The target is a hydrogenase maturation protease from Actinomycetes.

Target sequence: MKVLIAGLGNVFCTDDAFGVSVIEVLARRSWPDGVEVRDFGIRGIHLAYQLLEPYQLVVLVDVVQRGEVPGTVYVMEAEPGAVPEDEVAMDAHDLGPDAVLALVPRLGGTLGRVVVVGCEPAELGAGIGLTPAVQGAVETAARLVTDLVVAERVSP

Starting binder: MTLSEAYEKVREEIRKYKNGEIGKDSPAYQKALKLMKLLGIDPETGVLVVRSEHYDYQLEQLEKEQQ

Co-folded model of the target and the binder:
């Protein structure tokens, strides 16, 4: 079955580079046929168009603010209909994960299962390089993503 | 069993409970509740919360529970 592992984030905004950084780690590994590892950066519209393909599982890797200690990693199910339609702009510069997922049905696509692997940021201001707390979480997130994909592919 | 695999099991049993496929007293559901507490999965959201310094400890506790 087809699986997409997609990283999001702006590498010029400190910890907002988390998703891209995890994708760099994962892209160095060998993956079975049907598993795609892609760096989308800030190109949320491109991700929305990619999601018109019929993936069984999509894993989005991005920063997530939930109020935990910076560097905390989350695994959560995404609900594609959570963003109100009036908040989705077709010509927006940057679409967050929620807006991307809301856009896919409007483009005629059907989403399968979507999982977000997120990290609590320490800093999102302009800058290059992850803070130590978030840098320390990159390997943990990569392990969780890898194990999620393995679990999905062997599930009866 | 990995933390991700345990997350999957909890998610599936909670889904079954919410859909009415199993009841509150189901052994499978009760087992999932214990696993949820062990892993620190948020009961309201189903979100797995992992601190990297606790990763190996959480994995060790999970392995003991499965024996």
């Amino acid at each position: 079955m087809k699986v997409l592992i997609a990283g999001l984030g702006n590498v010029f905004c400190t910890d907002d580079a988390f998703g891209v950084s995890v994708i760099e780690v994962l892209a160095r590994r060998s993956w079975p046929d049907g598993v795609e590892v892609r760096d989308f950066g800030i190109r949320g519209i491109h991700l929305a168009y990619q999601l018109l393909e019929p993936y069984q599982l999509v894993v989005l890797v991005d920063v997530v603010q939930r109020g935990e200690v910076p560097g905390t990693v989350y695994v959560m199910e995404a609900e594609p209909g959570a963003v109100p339609e009036d908040e989705v702009a077709m010509d927006a510069h940057d679409l967050g994960p929620d807006a991307v997922l809301a856009l896919v049905p409007r483009l005629g696509g059907t989403l399968g299962r979507v999982v977000v692997v997120g990290c609590e940021p320490a800093e999102l201001g302009a800058g290059i390089g992850l803070t130590p707390a978030v840098q320390g979480a990159v390997e943990t997130a990569a392990r969780l993503v890898t194990d999620l994909v393995v679990a999905e592919r062997v599930s009866p | 069993m990995t933390l991700s695999e345990a997350y999957e099991k909890v998610r599936e049993e909670i889904r079954k409970y919410k859909n009415g496929e199993i009841g509150k007293d189901s052994p499978a559901y009760q087992k999932a509740l214990k696993l949820m507490k062990l892993l620190g999965i948020d009961p309201e959201t189903g979100v797995l919360v992992v601190r990297s310094e606790h990763y190996d400890y959480q994995l060790e506790q999970l392995e003991k529970e499965q024996q």

All structures and outcomes described here are a model's predictions, unverified by experiment.

The first mutant combines L3F, Y7L, L48Y and V50L. In the binder's first helix, L3 grazes target L144, while Y7 lies against target V75 and L148 and hydrogen-bonds to E77. Binder strand residues L48 and V50 pair with the target backbone at V75 and V73. Should these substitutions be adopted, the target is predicted to be held far more weakly. No reliable binding arrangement emerges, and the blame cannot be assigned to one substitution.

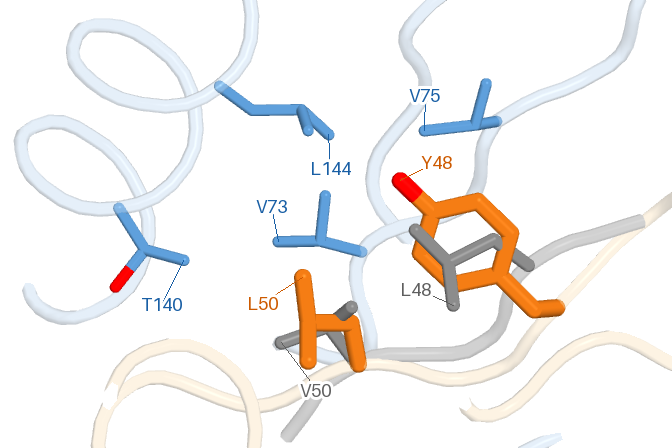
L48Y and V50L near target V73, V75, T140 and L144, with old side chains gray, new ones orange and target residues blue. Only one of the repeated predictions is pictured each time, with dashes for its possible hydrogen bonds; the text counts only contacts that most of the models share.

S4A alters a first-helix serine that hydrogen-bonds to the backbone of target L144 and rests against D147 and L148. In the model, it seems to leave affinity about intact. Alanine keeps the packing without the hydrogen bond, suggesting that the hydroxyl adds little. The starting design remains the incumbent, the best so far.

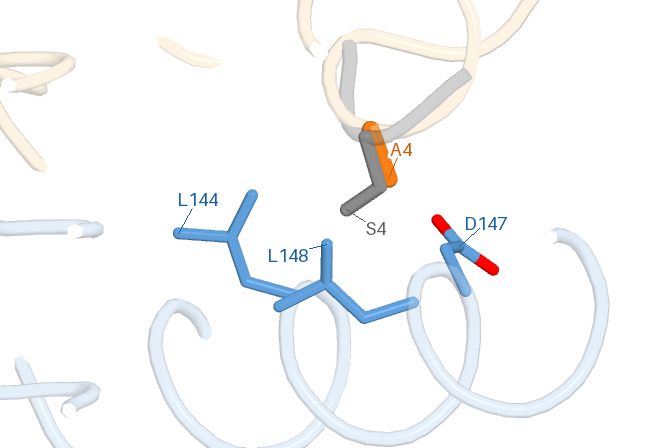
S4A beside target L144, D147 and L148.

E8L replaces a first-helix glutamate that forms a salt bridge with target R113, touches L148 and sits near the like-charged E152. According to the prediction, this variant binds better than the incumbent, and it takes over. Leucine keeps the L148 contact, and relief of repulsion plus a nonpolar partner for L148 probably outweigh the lost salt bridge. Other contacts shift too: binder Y7 loses target L148, while binder S52 gains a hydrogen bond to the backbone of target G136.

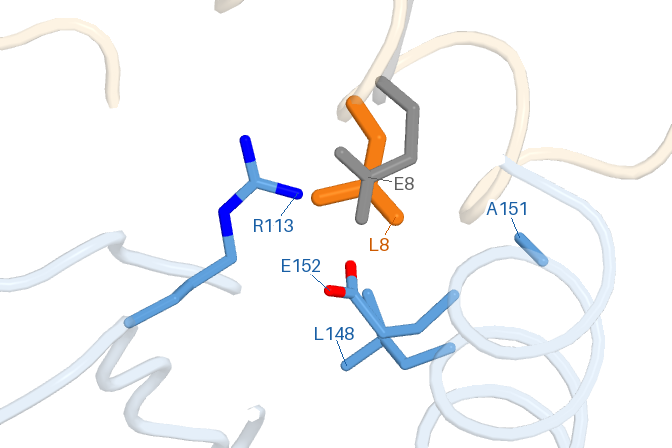
E8L among target R113, L148, A151 and E152.

Y7W changes the tyrosine that now lies against target V75 and E77 and hydrogen-bonds to the E77 backbone. Should it be adopted, the target is expected to be held more tightly, so it is carried forward. Tryptophan gives up the hydrogen bond but extends the packing to target M76, V115 and L148. Its larger ring likely fills this mostly nonpolar patch more completely.

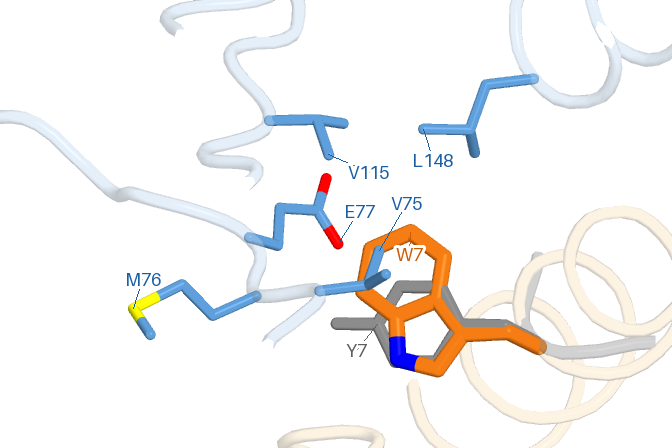
Y7W with target V75, M76, E77, V115 and L148.

L48Y, V50A and Y55F come together. Binder L48 and V50 pair with the target strand and touch V75 and L144 respectively, while Y55, in the binder's third helix, covers target T140, R143 and L144. The combination seems to diminish predicted affinity sharply. The model cannot place the binder with confidence, leaving the individual effects unresolved.

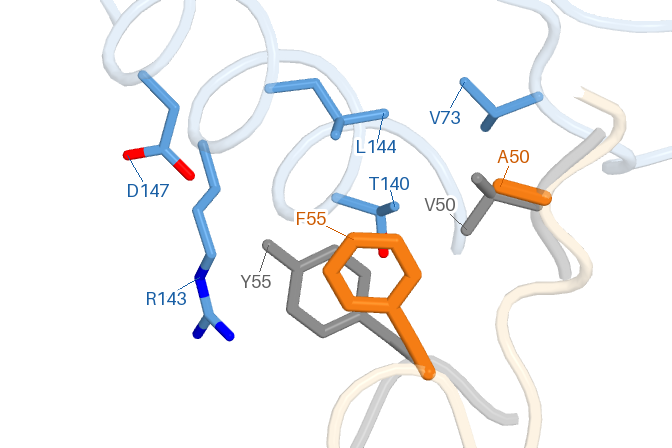
Y55F and V50A near target V73, T140, R143, L144 and D147.

L48V alone changes the strand leucine that meets target V75 through both backbone and side chain. According to the prediction, this variant binds far worse than the incumbent. No dependable complex forms. Valine usually suits strands, so the trouble may be that it is too short, or branches too early, to pack as leucine does.

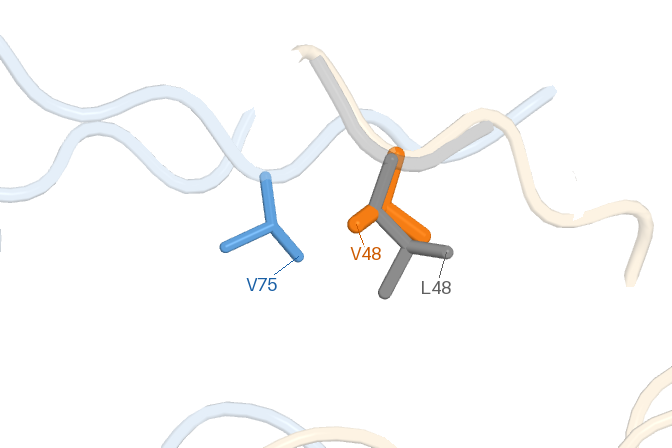
L48V next to target V75.

R51F replaces a binder loop arginine resting on target V69. Should it be adopted, the target is predicted to be held more weakly. Phenylalanine keeps V69 and adds target T72, but binder S52 loses its hydrogen bond to target G136. The ring may nudge the neighbouring backbone out of position.

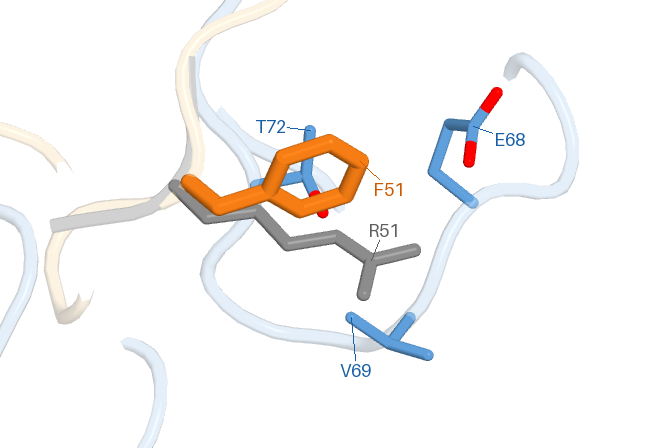
R51F near target E68, V69 and T72.

W7L removes the ring spanning target V75, M76, E77, V115 and L148. It seems to diminish modelled affinity greatly. Leucine only brushes the patch, and the start of the helix rearranges, with binder residues 2 and 4 leaving target D147. The order of tryptophan, then tyrosine, then leucine suggests that this site needs a broad aromatic surface.

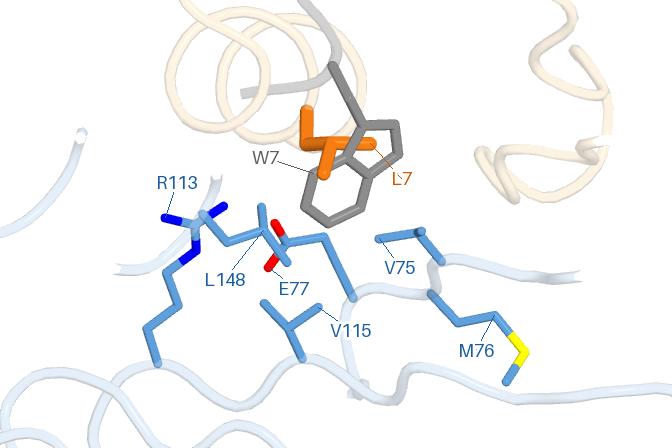
W7L with target V75, M76, E77, R113, V115 and L148.

Y55L changes the tyrosine lying across target T140, R143 and L144. According to the prediction, this variant binds worse than the incumbent. Leucine makes only glancing contact with T140 and R143, binder V50 slips off target L144, and binder S52 loses its hydrogen bonds to the target. The ring probably steadies this end of the interface.

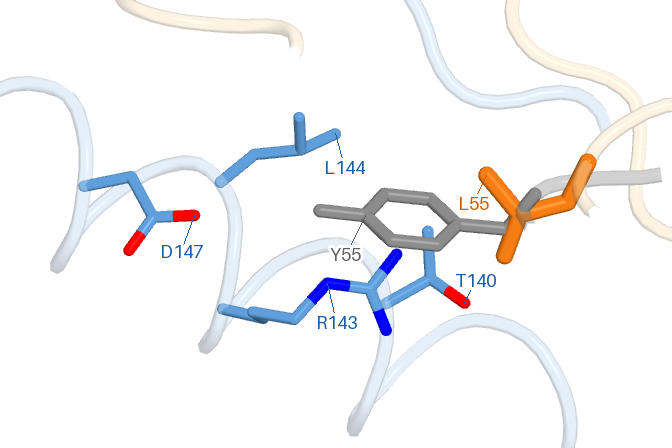
Y55L beside target T140, R143, L144 and D147.

T2L replaces the threonine just before the first helix, which touches target D147. Should it be adopted, the target is expected to be held much more weakly. Leucine still touches D147, so the contacts do not explain the drop. One possibility is that threonine caps the helix with its hydroxyl, which leucine cannot do.

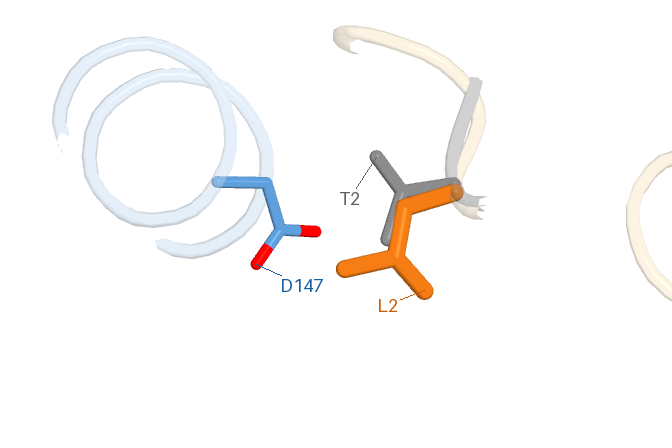
T2L beside target D147.

L3Y enlarges a first-helix residue that only skims target L144. In the model, it seems to diminish affinity severely. Tyrosine makes fuller contact with L144, but binder S52 loses its bond to target G136, and binder R15 pairs with target E77 while approaching the like-charged R113. The added bulk may shift how the binder sits.

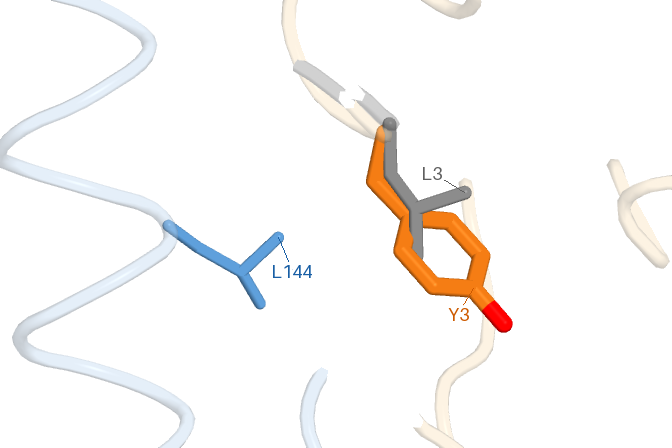
L3Y beside target L144.

The next mutant carries T2S, L3I, V47I and L48M. Binder T2 touches target D147 and L3 grazes L144, while the binder's loop residue V47 lies against target R66, Y74 and M76, and L48 pairs with V75. According to the prediction, this variant binds better than the incumbent, and all four substitutions are kept. Each position retains its partners, while binder L8 gains target R113 and binder V50 gains side-chain contact with target V73. These conservative changes may refine the fit, though none can be credited alone.

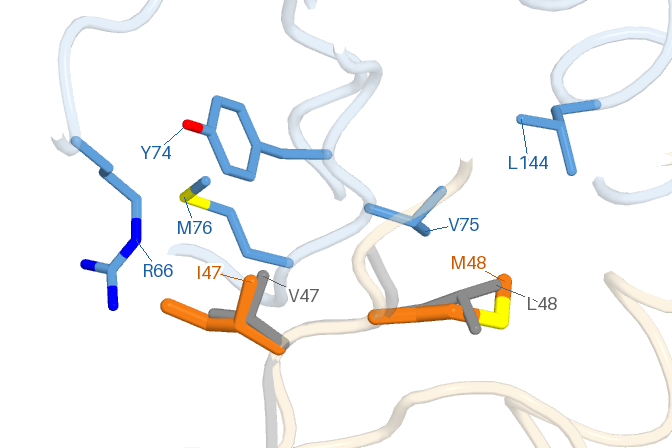
V47I and L48M with target R66, Y74, V75, M76 and L144.

A28E changes a second-helix alanine that has no lasting contact with the target. Should it be adopted, the target is predicted to be held about equally tightly. Glutamate makes no lasting contact either, which probably explains the indifference. The incumbent stays.

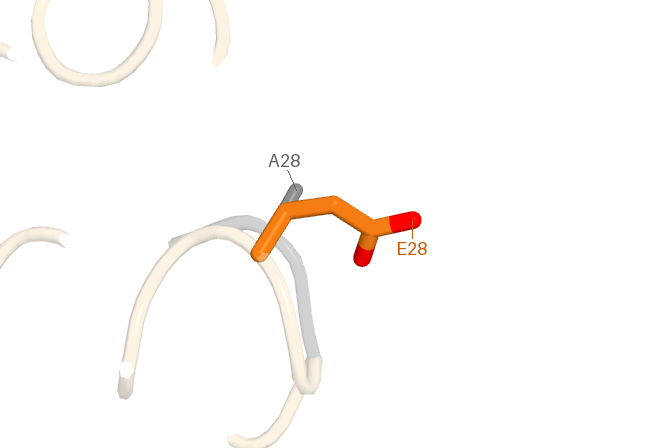
A28E, with no target residue near enough to draw.

V50L lengthens the strand valine that pairs with target V73 and packs against V73 and L144. It seems to leave predicted affinity essentially intact, and valine is retained. Leucine makes the same contacts, so there appears to be room for it but no reward. It was therefore probably not the main problem in the first mutant, although the background differs.

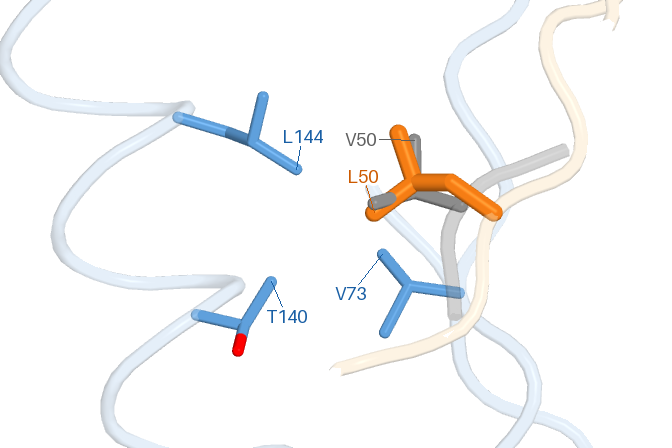
V50L with target V73, T140 and L144.

V49S, S52P and E65L are made together. Binder V49 touches target E68 and Y74, S52 at the start of the third helix hydrogen-bonds to target T140, and E65 has no regular target partner. According to the prediction, this variant binds better than the incumbent, and it takes its place. S49 keeps only Y74, L65 stays clear, and P52 trades the hydrogen bond for packing against target G71, G136 and A137. Binder I3 also settles onto target L144. Proline suits a helix start and may nestle well among these small residues, but its contribution is not isolated.

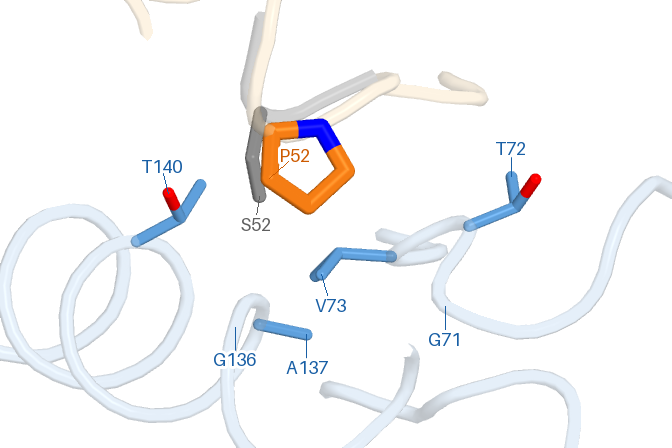
S52P among target G71, T72, V73, G136, A137 and T140.

K34R swaps a second-helix lysine that makes no persistent target contact. Should it be adopted, the target is expected to be held about as tightly as before. Arginine keeps the charge and likewise finds no partner, so little change is unsurprising. Lysine is retained.

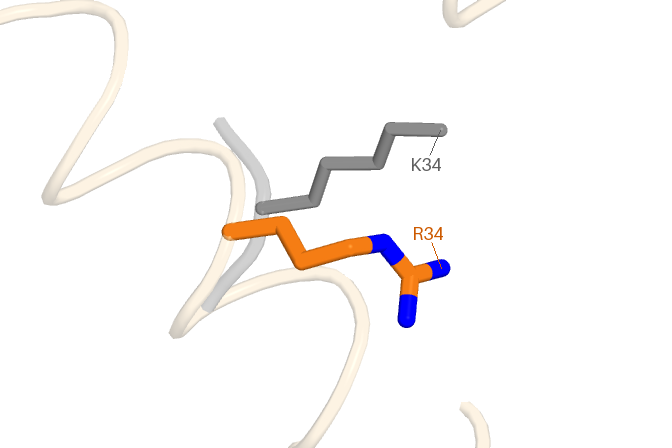
K34R, with no target residue close enough to show.

R11Y, Y55E and L59G alter both ends of the interface. Binder R11 forms a salt bridge with target E77, Y55 covers target T140, R143 and L144, and L59 brushes R143. Together they seem to diminish computed affinity. Y11 touches E77 without the charge pairing, and G59 loses contact. E55 gains a hydrogen bond to T140 and a salt bridge with R143 but gives up L144. Lost packing, the lost E77 pairing or a helix loosened by glycine could each contribute.

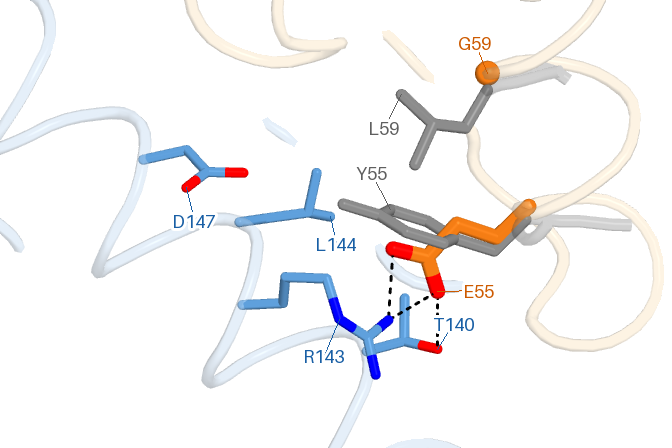
Y55E and L59G near target T140, R143, L144 and D147.

R11A, S49E and P52D replace the binder residues that meet target E77, Y74 and the G71/G136/A137 patch, respectively. According to the prediction, this variant binds far worse than the incumbent. No trustworthy placement is found. Losing the salt bridge, adding an acid near target E68 and pressing aspartate against an uncharged patch are all plausible causes that cannot be separated.

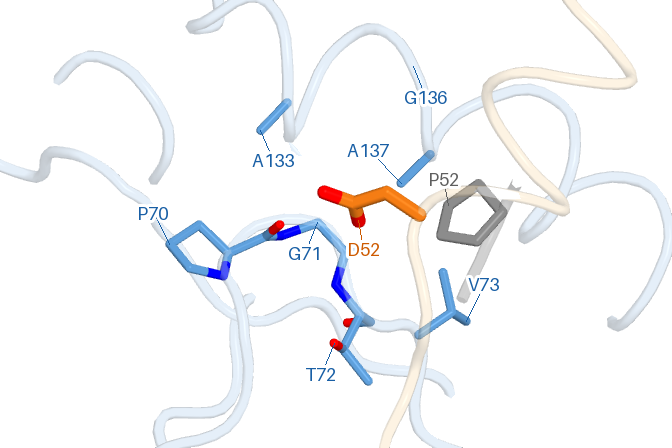
P52D, laid onto the earlier design's pose, near target G71, T72, V73, G136 and A137.

S4A is tried on the current background, where the serine still hydrogen-bonds to target L144 and touches D147 and L148. Should it be adopted, the target is predicted to be held about equally tightly. Alanine again keeps the packing, although binder I3 loses target L144. Small size appears sufficient here, and the incumbent stays.

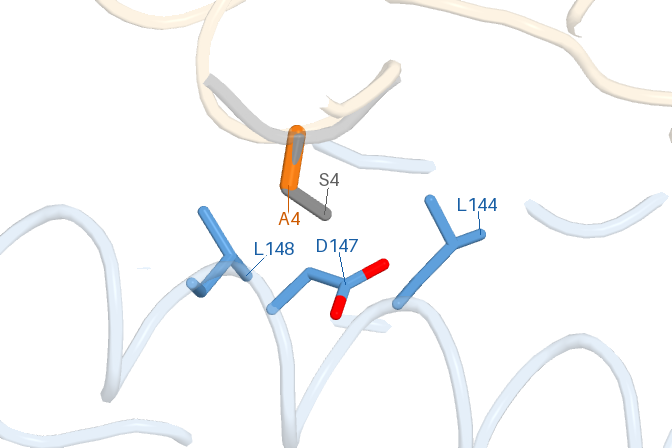
S4A with target L144, D147 and L148.

The best design overall carries T2S, L3I, Y7W, E8L, V47I, L48M, V49S, S52P and E65L. It has a confidently modelled interface and is predicted to bind far better than the starting design.

Final binder: MSISEAWLKVREEIRKYKNGEIGKDSPAYQKALKLMKLLGIDPETGIMSVRPEHYDYQLEQLEKLQQ

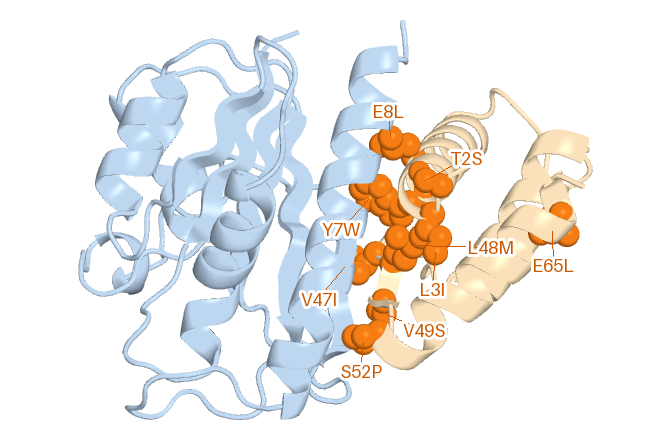
The whole final complex, with the target pale blue, the binder pale orange and side chains that differ from the start as orange spheres.

The predictions favor a binder whose strand pairs with the target backbone at V73 and V75, using leucine or methionine at position 48 and valine or leucine at 50. They favor tryptophan at binder position 7 over target V75, M76, V115 and L148, with leucine rather than glutamate at 8, near target L148 and E152. Tyrosine at binder position 55 covers target T140, R143 and L144. Binder positions 2 and 4 suit small residues, with a hydroxyl apparently useful only at 2. Isoleucine at 47, proline at 52 and the salt bridges from binder R11 to target E77 and binder D56 to target R143 belong to the best design, though none is tested alone.

The predictions disfavor leucine at binder positions 2, 7 and 55, valine at 48, tyrosine at 3 and phenylalanine at 51. The last two show that added contact need not improve predicted binding.